Scientist: The target is the Rieske (2Fe-2S) protein from a Candidatus Bathyarchaeota archaeon: MPSIDEADLKDGTMKMVNVSGKDILLARIGNEVFGVSNICPCRGCDLSKGKLEGYIVSCPCHDWKFDVRTGVYLKTNKKVLTIYRCKIENGKIHIEIF

The starting antibody Fv, with its heavy chain (HC) and light chain (LC) each numbered sequentially, is: VH: QVQLQESGPGLVKPSETLSLTCTVSGGSISDVYEYWGWIRQPPGKGLEWIGSINILGLADYNPSLKSRVTISVDTSKNQFSLKMNSMTAADTAVYYCAREGLRRLNGGRPEYTFVIDYWGQGTLVTVSS VL: QSALTQPPSVSGAPGQRVAISCTGSSALIGADSRIHWYQQLPRTAPKLLIYGRRNRPSGVPDRFSGSQSGTSASLVITGLQPEDEADYFCQSFDSSTMSDVFGTGTKVTVL

Colleague: All structures and outcomes here are computed predictions, unverified by measurement.

Scientist: What happens with HC Y33→M, E100→K and Y112→I?

Colleague: A large predicted loss of binding. Originally, HC Y33 in CDR-H1 lies against target loop residues I39, C40 and P41 and hydrogen-bonds to the I39 backbone. In CDR-H3, E100 forms a salt bridge with target R43, and Y112 hydrogen-bonds to target D23. The variant cannot be placed reliably, plausibly because both hydroxyls disappear and lysine would repel R43.

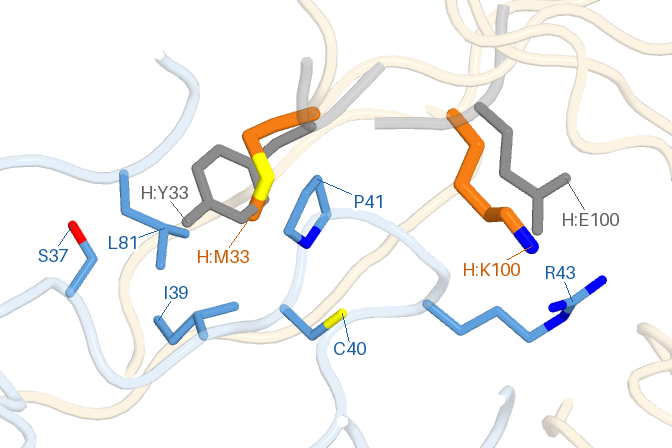
HC Y33→M and E100→K near target I39, P41 and R43, with old side chains gray, new ones orange and target residues blue. Only one of the repeated predictions is pictured each time, with dashes for its possible hydrogen bonds; the discussion ignores those that don't recur across predictions.

Scientist: And HC Y33→I and Y35→R with LC F93→Y?

Colleague: These are predicted to impair binding. HC I33 only grazes target I39 and P41. HC Y35, which hydrogen-bonded to the P41 backbone, becomes a positive charge beside R43, probably an unfavorable pairing. LC Y93 in CDR-L3 keeps its contact with R43.

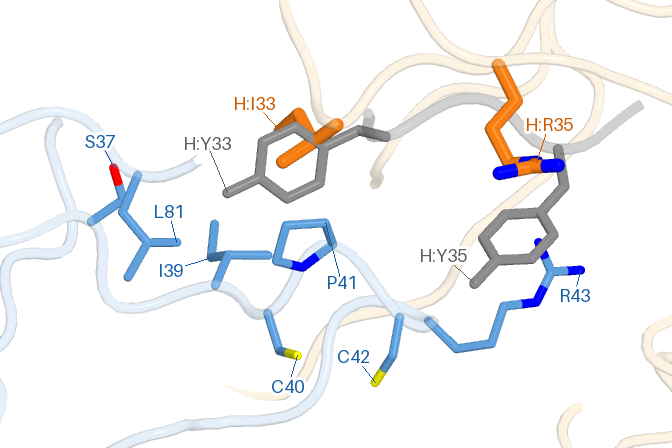
HC Y33→I and Y35→R beside target I39, P41 and R43.

Scientist: What about HC L56→I, L58→I and P110→V?

Colleague: Predicted binding is about the same. Both CDR-H2 leucines touched target strand residues W64 and Y73, and L56 also reached V80. Now I56 keeps only V80 and I58 only W64, while V110 in CDR-H3 loosens contact with target D23. That hydrophobic patch seems to tolerate reshaping.

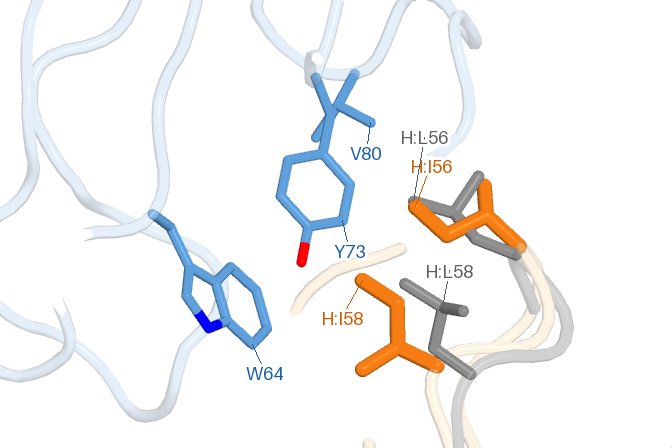
HC L56→I and L58→I with target W64, Y73 and V80, the old binder overlaid on the new pose.

Scientist: Suppose we take HC L56→V and P110→H.

Colleague: Again, little predicted change. The shorter HC V56 keeps target W64 and Y73 but loses V80. HC H110 trades contact with target D23 for a hydrogen bond to N18. The starting design stays.

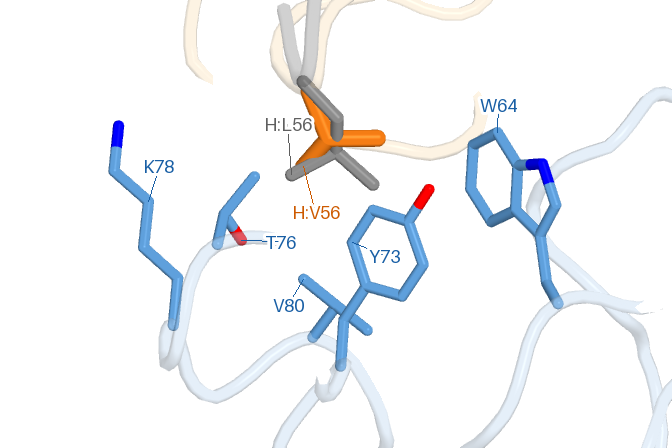
HC L56→V near target W64, Y73 and V80.

Scientist: How do HC V32→M, Y35→Q and L56→T fare?

Colleague: They are predicted to impair binding severely, leaving no dependable pose. HC V32 in CDR-H1 rested against target P41 and V80. A longer chain there, no ring at 35 and a polar threonine facing W64 and Y73 could each contribute.

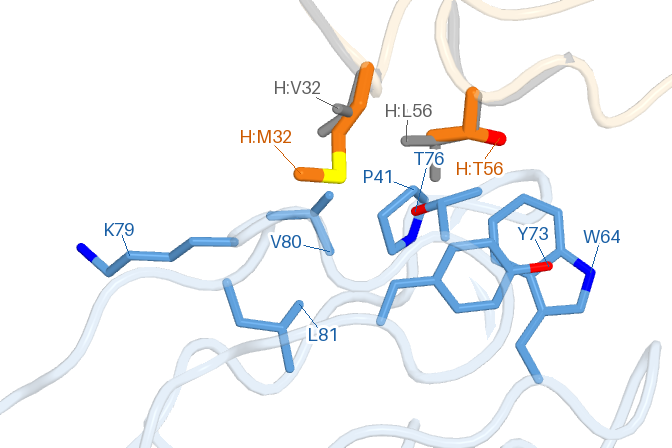
HC L56→T and V32→M near target P41, W64 and V80, the variant overlaid on the earlier pose.

Scientist: And HC Y33→W with LC M98→V?

Colleague: A predicted loss, with the pose again uncertain. Tryptophan is aromatic but bulkier and lacks tyrosine's hydroxyl, so it may fit the I39–P41 loop poorly. LC M98 in CDR-L3 touched target R43 and H62, which valine may be too short to reach.

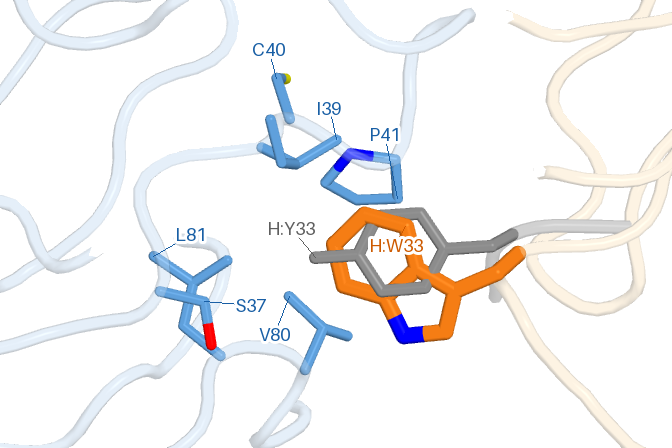
HC Y33→W beside target I39, C40 and P41.

Scientist: What comes of HC L58→Y and D60→E with LC M98→D?

Colleague: A large predicted gain, making this the best design so far. HC D60 in CDR-H2 hardly reached target R43, whereas glutamate, one carbon longer, forms a salt bridge. LC D98 gives up R43 but hydrogen-bonds to target H62, and HC Y58 keeps W64 while losing Y73. The new polar pairings probably outweigh the loss of HC S52's hydrogen bond to R43, though no substitution can be credited alone. All three carry forward.

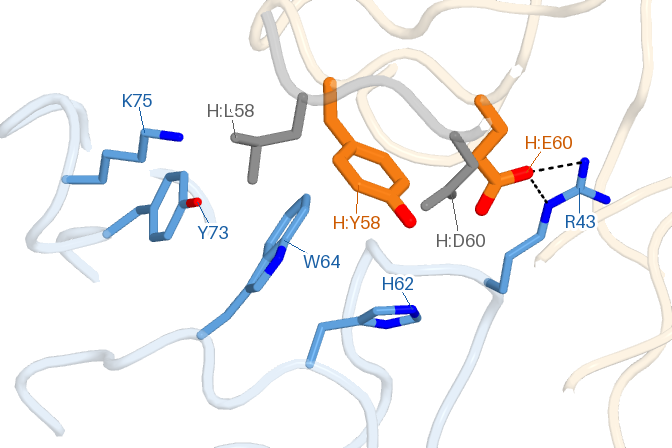
HC L58→Y and D60→E with target R43, H62, W64 and Y73.

Scientist: From there, what about HC Y33→S, Y58→L and P110→R?

Colleague: The predicted loss is large, and no reliable pose emerges. Serine removes the ring that covered target I39 and P41, and leucine undoes one of the latest substitutions. Arginine might complement target D23, but could be too bulky where proline sat against M16 and D23.

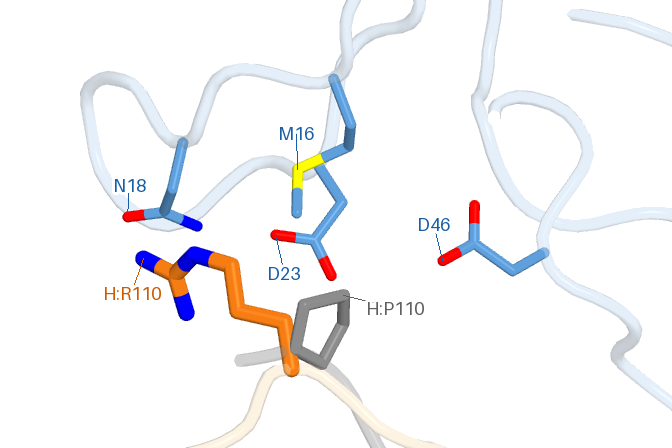
HC P110→R near target M16, N18 and D23.

Scientist: And HC P110→S with F114→N, both in CDR-H3?

Colleague: This pair is predicted to improve binding. HC S110 keeps proline's contacts with target M16 and D23, and adds a hydrogen bond to D23. HC N114 touches R43 as phenylalanine did, and HC S52 regains its hydrogen bond to that arginine. Small polar side chains appear to suit these charged neighbors. Both substitutions join the best design so far.

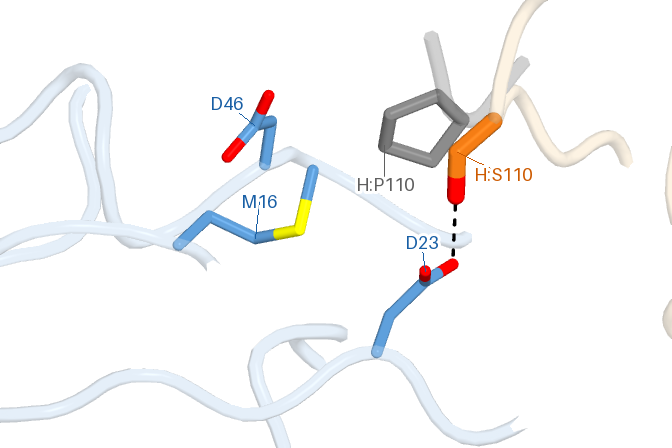
HC P110→S beside target M16 and D23.

Scientist: What do HC N54→L, L102→Q and S110→A do?

Colleague: They bring a large predicted loss. HC L54 in CDR-H2 makes firmer contact with target P41, but Q102 in CDR-H3 loses leucine's light touch on I39, R43 and G44, and A110 lets go of M16 and D23. The hydrogen bonds from HC Y35 and S52 also vanish, suggesting a wider disturbance.

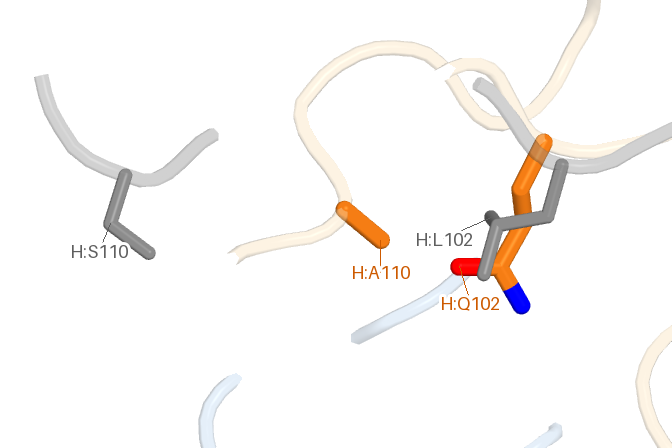
HC S110→A and L102→Q, the old binder overlaid on the new pose, with no target residue near enough to draw.

Scientist: How about HC L56→Y, R104→H and Y112→L?

Colleague: Predicted binding suffers a large loss. HC Y56 leaves target W64 and Y73 for K78, keeping V80. In CDR-H3, R104's salt bridge to target D23 goes, as does Y112's hydrogen bond to it, although L112 still touches I39. Depriving that aspartate of both partners is probably costly.

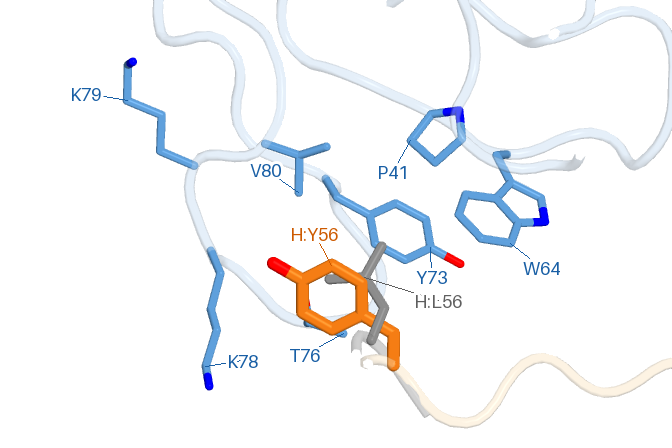
HC L56→Y among target W64, Y73, K78 and V80.

Scientist: And HC L56→F with N114→L?

Colleague: That variant is predicted to impair binding. HC F56 retains only target V80. HC L114 still touches R43, but S52 loses its hydrogen bond there and E60 some of its contact. Isoleucine at 56 also kept only V80 without evident cost, so the ring's bulk or the changes around R43 may matter more.

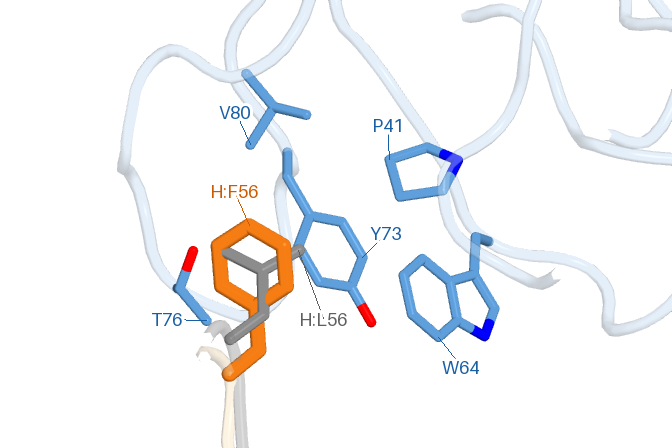
HC L56→F near target W64, Y73 and V80.

Scientist: What if HC L56→F comes with V32→I instead?

Colleague: Also a predicted loss. HC I32 adds target V80 to its P41 contact, and F56 touches P41, W64 and V80, though not Y73. Yet HC S52 and E60 lose the same R43 contacts. Perhaps the shared phenylalanine nudges CDR-H2 out of place.

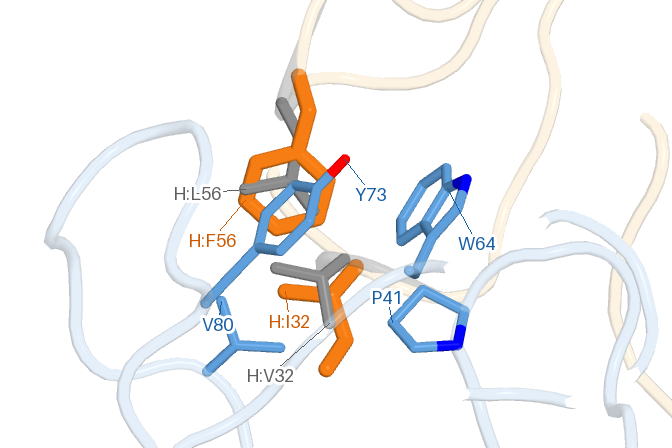
HC L56→F and V32→I with target P41, W64, Y73 and V80.

Scientist: What follows from HC R104→I, S110→Q and Y112→H?

Colleague: They are predicted to impair binding greatly. All three original residues bonded to target D23. Now I104 and H112 have no stable contact, Q110 moves to target I39 and G44, and the pose shifts. HC R109 picks up a salt bridge to D23, apparently too little compensation.

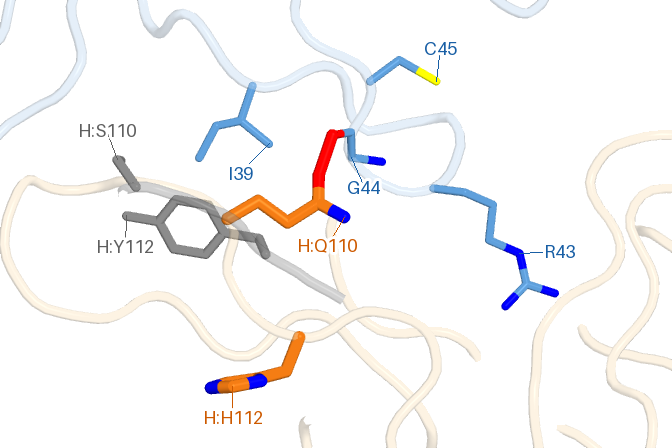
HC S110→Q and Y112→H near target I39, R43 and G44, the old binder overlaid on the new pose.

Scientist: And HC S110→G with LC F93→Y and D100→L?

Colleague: Predicted binding is essentially unchanged, so these are not kept. HC G110 hydrogen-bonds to target D23 through its backbone, and LC Y93 stays against R43. LC L100 in CDR-L3 forfeits a salt bridge to R43, perhaps tolerable because HC E60 and E100 remain. HC R109 also leaves the like-charged target K49, which may offset it.

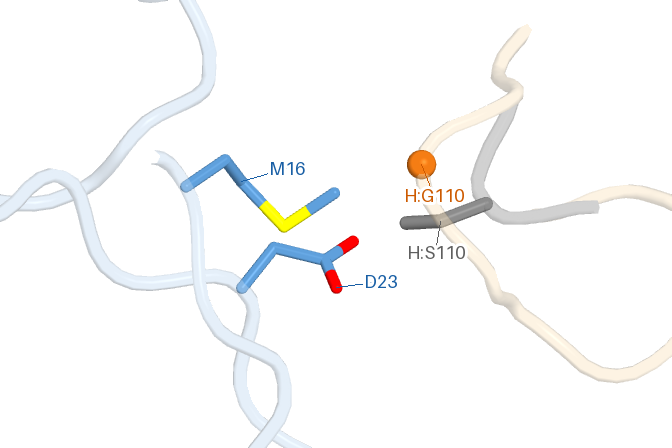
HC S110→G beside target M16 and D23.

Scientist: What about HC V32→A, Y33→N and L56→F?

Colleague: A large predicted loss results. HC A32 loses target P41, and N33 touches only I39, without the backbone hydrogen bond. HC F56 keeps just V80. The smaller CDR-H1 side chains probably leave the I39–P41 loop poorly covered.

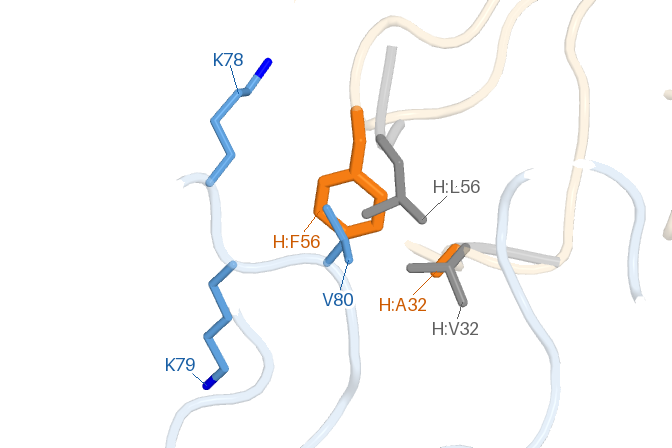
HC L56→F and V32→A near target K78, K79 and V80, the old binder overlaid on the new pose.

Scientist: And HC Y58→G, L102→Q and R109→A?

Colleague: These are predicted to impair binding sharply. In the best design so far, HC Y58 rests on target W64 and hydrogen-bonds to H62; glycine does neither. HC Q102 only brushes the target loop, much as leucine did, and the hydrogen bonds from HC Y35 and S52 disappear. HC A109 touches target N18 and removes the like charge near K49 on a helix, but any benefit seems overwhelmed.

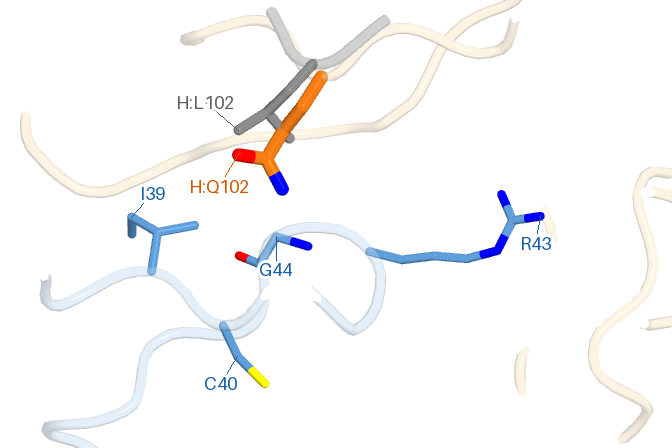
HC L102→Q near target I39, C40, R43 and G44.

Scientist: Which design is best overall?

Colleague: The one combining HC L58→Y, D60→E, P110→S and F114→N with LC M98→D, a large predicted gain over the start, with a confidently modelled interface: VH: QVQLQESGPGLVKPSETLSLTCTVSGGSISDVYEYWGWIRQPPGKGLEWIGSINILGYAEYNPSLKSRVTISVDTSKNQFSLKMNSMTAADTAVYYCAREGLRRLNGGRSEYTNVIDYWGQGTLVTVSS VL: QSALTQPPSVSGAPGQRVAISCTGSSALIGADSRIHWYQQLPRTAPKLLIYGRRNRPSGVPDRFSGSQSGTSASLVITGLQPEDEADYFCQSFDSSTDSDVFGTGTKVTVL

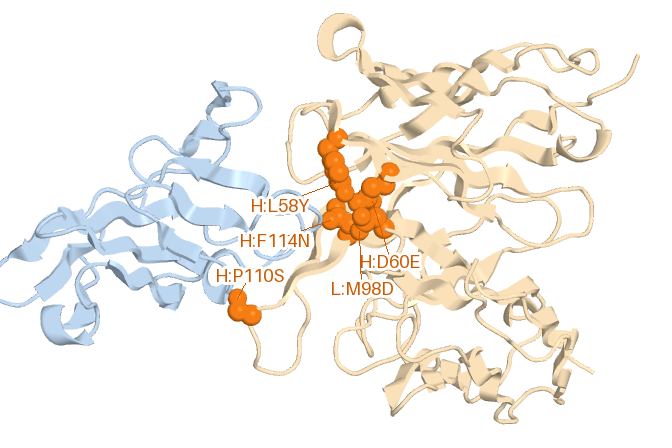
The final complex, with the target pale blue, the binder pale orange and side chains that differ from the start as orange spheres.

Scientist: So what does this target want from a binder?

Colleague: The predictions favor surrounding target R43 with acidic and polar residues: HC E60, E100, S52 and N114, plus LC D100, which appears more dispensable. On the I39–P41 loop, they favor HC V32 and tyrosines at HC 33 and 35, which combine ring contacts with hydrogen bonds to the target backbone.

Target D23 is best served by HC R104, Y112 and a small hydrogen bond donor at 110. The W64, Y73 and V80 patch suits a modest aliphatic residue at HC 56, with HC Y58 alongside and LC D98 bonding to target H62.

The predictions disfavor positive charges beside R43, replacing HC Y33, aromatic rings at HC 56, and stripping D23 of its partners. Each of these lessons is inferred from substitutions made in combination.